Client: My target is a Coenzyme Q-binding protein COQ10 START domain-containing protein from Rhodococcus rhodnii.

Its sequence is: MIWIRHSGVTAVPAPLAFEYVSDHWYVPDWMFGLSRFDPVGDVERGLGAKYAASLKLGPKVFEATVRTTEWTENELFVLETVDGFAHSSRWHFEAVSPDETRLNVEFGYGLPGGLAGKALGKLVEPMVGEAVRRTESELRTKLEARYYAD

My starting 92-residue minibinder is: DKEKFEKLEKKAEEVIEKVKNSKNMSPEEKEELIKFIKDQLENAEKLYKELEEEAEENDDNDDGEDDLEALLFVVEVIIGFYEDLVEDISNQ

A model of the two together, with the target as the first chain:
């Protein structure tokens, strides 16, 4: 699995950032390329929650079912693919002050083709990095607009 | 081949560097950026077609077939990424 790491600070408290980022309802609003992120089964939030995700890159759609494999309220959650496109992401929320949160994201993806696919992932890595950067930028904009609009 | 993929990687890095500041661009600058990305999109589509034809000409027992399929996948992802960037920048 190939890993991209990104860190950014948002001007909202960690509990509010965590609540927004971990709420499946809002994920398509801020995640670059994502068109679907719907709960599957009875658990819609927290450890063990599963989501059906669709990532659209132009005409190409990548489907996956992911599960929350780690959950620490207001601090951390981890998603991992249980079916479909191989993905893992770690979302860590660090309170740097009462009104500021550092969001640390680790985004992992796999490519088909085994070893050859891993070697070729370097051609895609800068693009995934930019997608992650755009995601963080949009997330920060939406989150701060939500927190400070009222 | 190797030279074609190196050019693709170099152009992808150039696209990524240019789009980092797209929100601060004037409408004229955004239009030029979109044109640049669309030119790279066309080049990527030509490479995809060349690789697709090469994969069809190869023997099914060829060791290179897995490499060609991986390259086709990568180029297809790059094409989709460029299309999404164009749409995103157009809506800024």
């Amino acid at each position: 699995m190939i890993w991209i790491r990104h860190s950014g600070v948002t001007a909202v408290p960690a509990p509010l950032a965590f609540e927004y980022v971990s709420d499946h309802w809002y994920v398509p609003d801020w995640m670059f390329g994502l068109s679907r992120f719907d709960p599957v089964g009875d658990v819609e939030r927290g450890l063990g929650a599963k989501y059906a995700a669709s990532l659209k890159l132009g005409p190409k759609v990548f489907e996956a079912t992911v599960r929350t494999t780690e959950w620490t309220e207001n601090e951390l959650f981890v998603l991992e693919t249980v079916d479909g496109f191989a993905h893992s992401s770690r979302w860590h929320f660090e309170a740097v002050s009462p009104d500021e949160t550092r969001l640390n994201v680790e985004f992992g993806y796999g490519l088909p083709g085994g070893l050859a696919g891993k070697a070729l992932g370097k051609l895609v890595e800068p693009m995934v990095g930019e997608a992650v950067r755009r995601t963080e930028s949009e997330l920060r904009t939406k989150l701060e607009a939500r927190y400070y609009a009222d | 081949d190797k030279e074609k993929f190196e050019k693709l990687e170099k152009k992808a890095e150039e696209v990524i560097e240019k789009v980092k500041n797209s929100k601060n661009m004037s409408p004229e600058e955004k239009e030029e950026l979109i044109k640049f990305i669309k030119d790279q999109l066309e080049n990527a589509e030509k490479l995809y077609k060349e690789l697709e034809e090469e994969a069809e000409e190869n023997d099914d027992n060829d060791d290179g077939e897995d490499d060609l399929e991986a390259l086709l996948f990568v180029v297809e992802v790059i094409i989709g990424f460029y299309e999404d960037l164009v749409e995103d920048i157009s809506n800024q």

What is the site like?

Consultant: The binder's first and third helices meet a helical stretch of the target, with hydrophobic Leu120, Leu123, Val124 and Met127 and charged Glu130 and Arg134. Target strands and loops add Phe32, Leu57, Lys60, Phe62 and Leu111. All structures and outcomes here are computed predictions, untested by experiment.

Client: The first round puts tyrosine in place of the binder's Phe73, which touches target Phe62, Leu111 and Pro112, and glutamine in place of Glu83, against target Gly58. What does that do to binding?

Consultant: Predicted binding is essentially unchanged, so the start remains the working design. Both replacements resemble the originals in shape and keep their contacts.

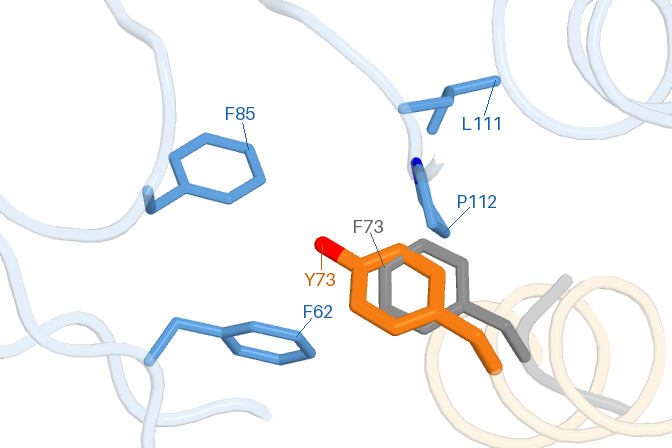
Tyrosine (orange) in place of binder Phe73 (gray), with target Phe62, Phe85, Leu111 and Pro112 in blue. Each close-up shows one of several predicted models, with close polar atoms joined by dashes; some don't hold up in repeat predictions, and the text doesn't count them.

Client: Would leucine in place of Ile78 and tryptophan in place of Phe81 be worth keeping? Both originals touch target Met127, and Phe81 also meets target Phe32 and Glu130.

Consultant: No, predicted binding declines, and the binder cannot be placed reliably. Tryptophan may be too bulky, though either substitution could be responsible.

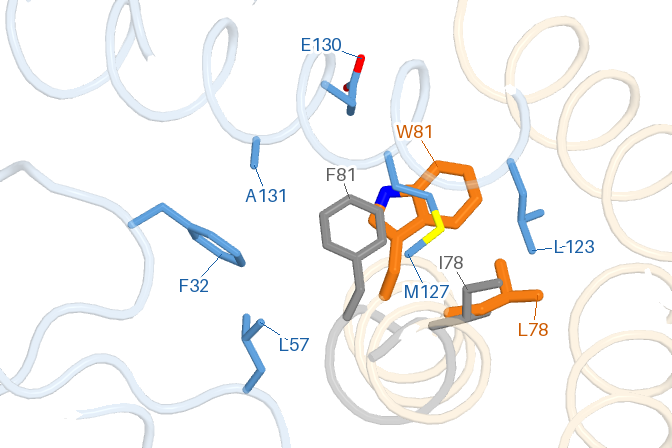
Tryptophan in place of Phe81 and leucine in place of Ile78, near target Phe32, Leu123 and Met127.

Client: Could asparagine in place of Val19 and lysine in place of Phe73 tighten the hold? Val19 touches target Glu130 and its backbone hydrogen-bonds to target Arg134, while Phe73 covers the target's Phe62 patch.

Consultant: No, the modelled hold is looser, with no dependable arrangement. A charge on that oily patch is a plausible cause.

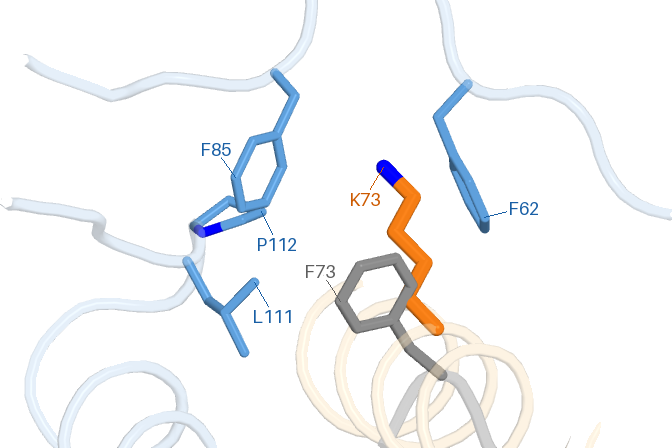
Lysine in place of Phe73, beside target Phe62, Phe85, Leu111 and Pro112.

Client: What happens with isoleucine in place of Phe81 and glutamate in place of Asp84? Both originals touch target Phe32, and Asp84 also meets target Leu57 and hydrogen-bonds to the target's Gly58 backbone.

Consultant: The pair is predicted to impair binding, and its contacts are uncertain. Isoleucine may not fill the ring's space, or the longer acid may fit poorly.

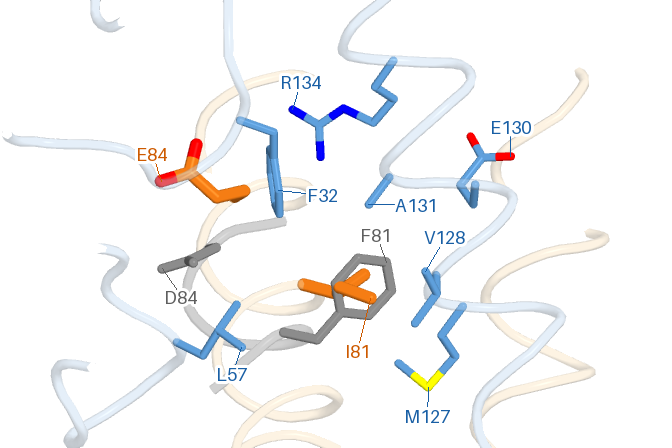
Isoleucine in place of Phe81 and glutamate in place of Asp84, near target Phe32, Leu57 and Met127.

Client: Is it worth adopting arginine in place of Lys23, a loop residue grazing target Ser137 and Glu138, with phenylalanine in place of Leu71, against target Leu120?

Consultant: Not especially; computed binding barely changes. Both keep their chemical character and their neighbors.

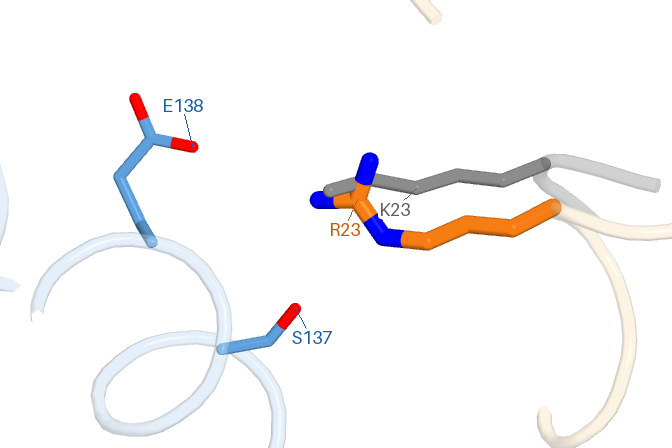
Arginine in place of Lys23, near target Ser137 and Glu138.

Client: Might tyrosine in place of Val74 and tryptophan in place of Gly80 grip better? Val74 rests on target Leu120 and Val124, and Gly80 shares a backbone hydrogen bond with target Gly58.

Consultant: No, a weaker grip is expected, and no trustworthy placement emerges. These large rings probably crowd the third helix's binding face.

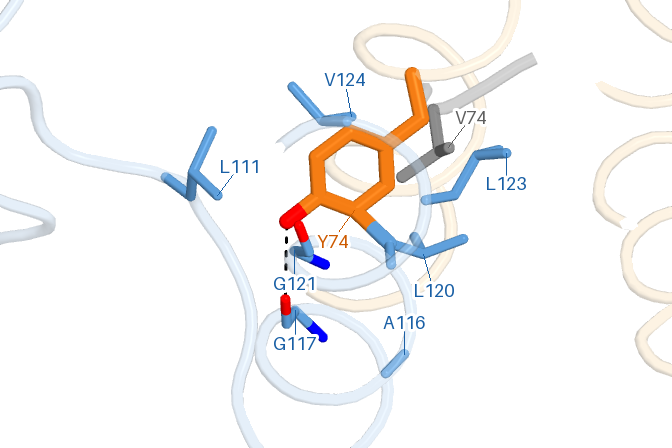
Tyrosine in place of Val74, near target Leu111, Leu120 and Val124.

Client: What about phenylalanine in place of Val77, which touches target Phe62, and lysine in place of Asp84, beside target Phe32, Leu57 and Gly58?

Consultant: They greatly enhance predicted binding, and both enter the working design. Phe77 reaches target Leu57, Val124 and Met127, while Lys84 keeps the Phe32 and Leu57 contacts without the hydrogen bond. Binder Phe73 gains target Phe85, though Val19 loses its bond to target Arg134. The new ring likely fills a hydrophobic gap between strand and helix, but lysine's share cannot be separated.

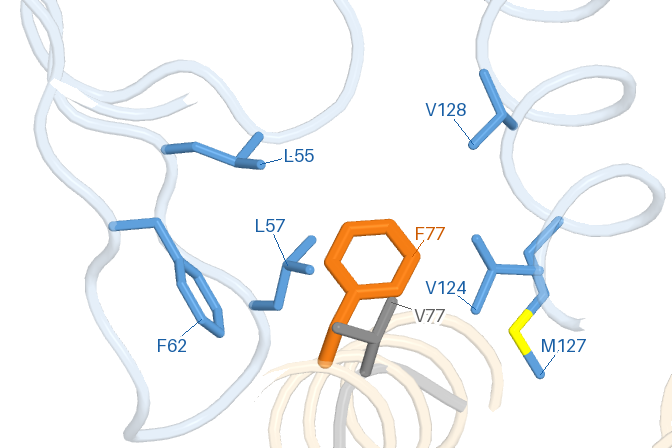
Phenylalanine in place of Val77, among target Leu57, Phe62, Val124 and Met127.

Client: On the first helix, would you keep methionine in place of Glu9, against target Leu123, and arginine in place of Lys20, which brushes target Glu130 and Arg133?

Consultant: No, predicted binding falls sharply. Met9 spreads over target Leu123, Val124 and Met127, and Arg20 forms a salt bridge with Glu130, close to the like-charged Arg133. Binder Ile78 loses Leu123 and Val124, so methionine may disturb existing packing.

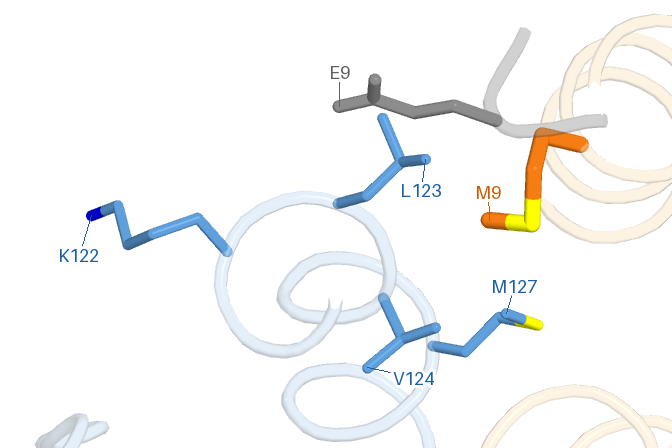
Methionine in place of Glu9, near target Leu123, Val124 and Met127.

Client: Could aspartate in place of Glu9, on target Leu123, and alanine in place of Gly80, now skimming target Leu57, Gly58 and Lys60, give a tighter hold?

Consultant: No, the modelled hold stays similar. Asp9 retains the charge and the contact. Ala80 settles against target Leu57, Lys60 and Phe62, but losses elsewhere may offset that.

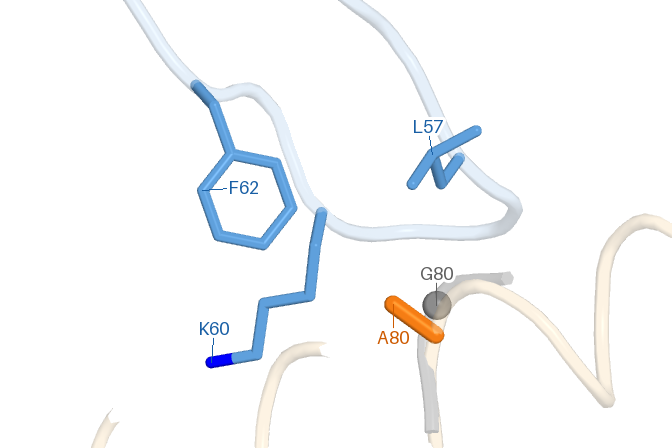
Alanine in place of Gly80, beside target Leu57, Lys60 and Phe62.

Client: Explain the effect of arginine in place of Lys20, at the edge of target Glu130 and Arg133, with methionine in place of Leu71, on target Leu120.

Consultant: Predicted binding improves, and both join the working design. Arg20 forms a salt bridge with Glu130 and lies against Arg133 despite their like charges. Met71 stays on Leu120, which binder Phe5 now also reaches. The bridge may help, as may methionine's flexibility, and arginine looks less likely to explain the earlier sharp fall.

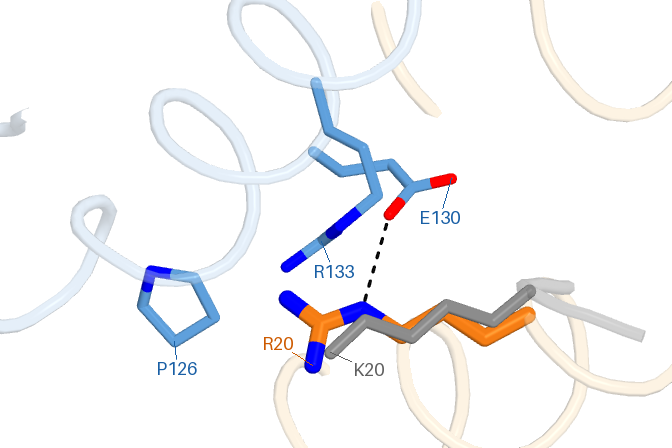
Arginine in place of Lys20, near target Pro126, Glu130 and Arg133.

Client: Should I adopt methionine in place of Glu9, still on target Leu123, with serine in place of Ala70, which grazes target Pro112 and Leu120?

Consultant: No, computed binding declines steeply. Met9 touches Leu123, Ser70 only brushes target Ala116 and Leu120, and binder Asp67, Met71 and Phe73 lose contacts. Both rounds with Met9 fare badly, making it the suspect, although it never appears alone.

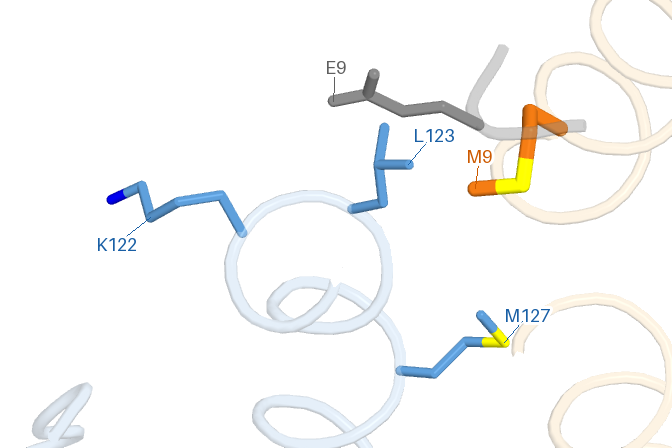
Methionine in place of Glu9, near target Lys122, Leu123 and Met127.

Client: Could isoleucine in place of Phe73 and tyrosine in place of Phe81 strengthen the hold? Phe73 now covers target Phe62, Phe85 and Leu111, and Phe81 meets target Phe32, Leu57, Met127, Glu130 and Ala131.

Consultant: No, the expected hold is similar. Ile73 trades target Phe62 for Pro112. Tyr81 hydrogen-bonds to the backbone of Met127 and Ala131 but gives up some packing, perhaps an even exchange.

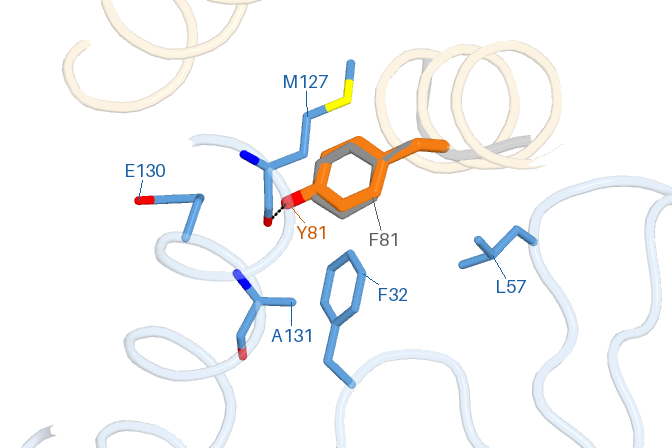
Tyrosine in place of Phe81, among target Phe32, Met127 and Ala131.

Client: What comes of lysine in place of Glu13, just reaching target Pro126, and alanine in place of Gly80, lightly touching target Leu57, Gly58 and Lys60?

Consultant: Predicted binding stays about level. Lys13 rests on Pro126 and Ala80 on target Leu57 and Phe62, but binder Phe81 loses Leu57, possibly cancelling any gain.

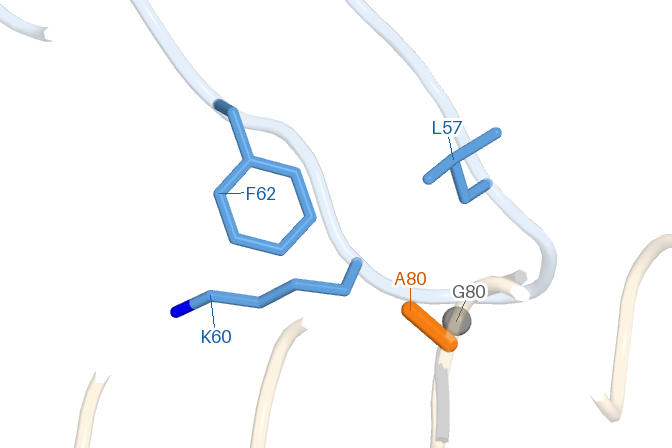
Alanine in place of Gly80, with target Leu57, Lys60 and Phe62.

Client: Is that same alanine worth keeping alongside isoleucine in place of Val19, now only grazing target Glu130 and Arg134?

Consultant: Not especially; modelled binding hardly moves. Ile19 stays peripheral. Ala80 meets target Leu57, Lys60 and Phe62, apparently at the expense of binder Glu76 and Phe81.

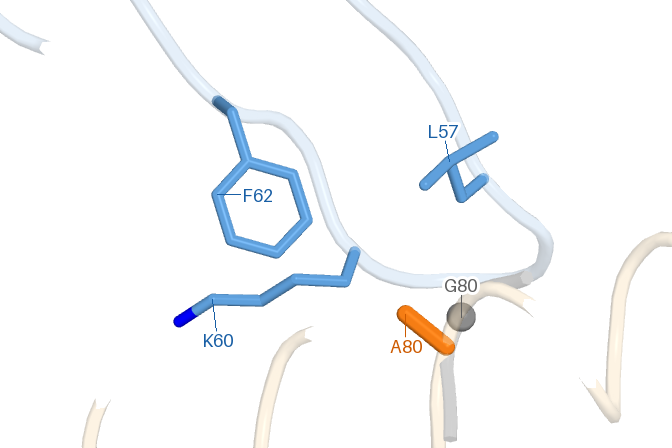
Alanine in place of Gly80, near target Leu57, Lys60 and Phe62.

Client: Would the hold tighten with threonine in place of Asp66, which has no stable target contact, and glutamine in place of Asp88, salt-bridged to target Arg134?

Consultant: No, the predicted hold is far looser. Thr66 skims target Gly113, while Gln88 touches target Phe32 and hydrogen-bonds to Arg134. Losing the charge pair is the likeliest cause, though threonine may contribute.

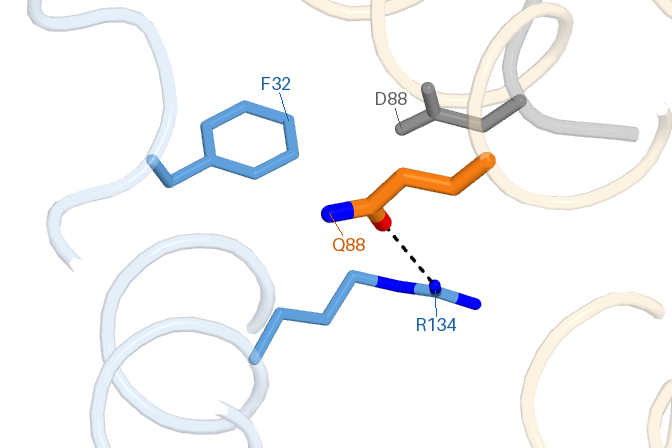
Glutamine in place of Asp88, beside target Phe32 and Arg134.

Client: Which design comes out best?

Consultant: The working design with Arg20, Met71, Phe77 and Lys84, which has a confidently modelled interface and is predicted to bind far better than the start.

Its sequence is: DKEKFEKLEKKAEEVIEKVRNSKNMSPEEKEELIKFIKDQLENAEKLYKELEEEAEENDDNDDGEDDLEAMLFVVEFIIGFYEKLVEDISNQ

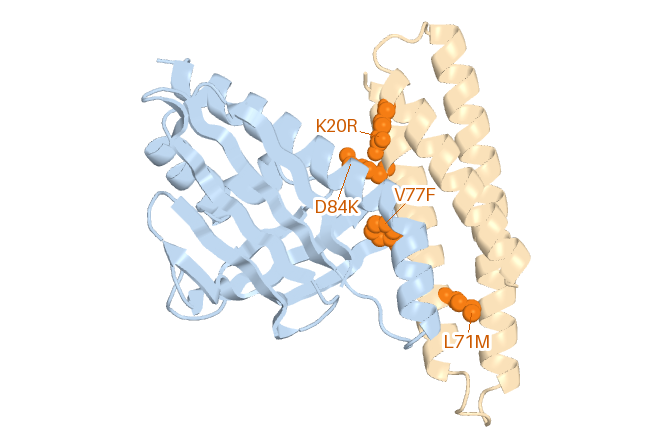
The final complex, with the target pale blue, the binder pale orange and the substituted side chains as orange spheres.

Client: So what does this target want from a binder?

Consultant: The predictions favor a hydrophobic third-helix face, with phenylalanine at 77, phenylalanine or tyrosine at 81, and oily side chains at 71, 73, 74 and 78. Around it, they favor binder Arg20, Glu76 and Asp88 opposite target Glu130, Lys60 and Arg134, respectively, and accept lysine at 84.

They argue against methionine at binder position 9, where either acid serves, and against lysine at 73, large rings at 74 and 80, tryptophan or isoleucine at 81, and removing the charge at 88. Because every round pairs two substitutions, these preferences for single positions remain inferences.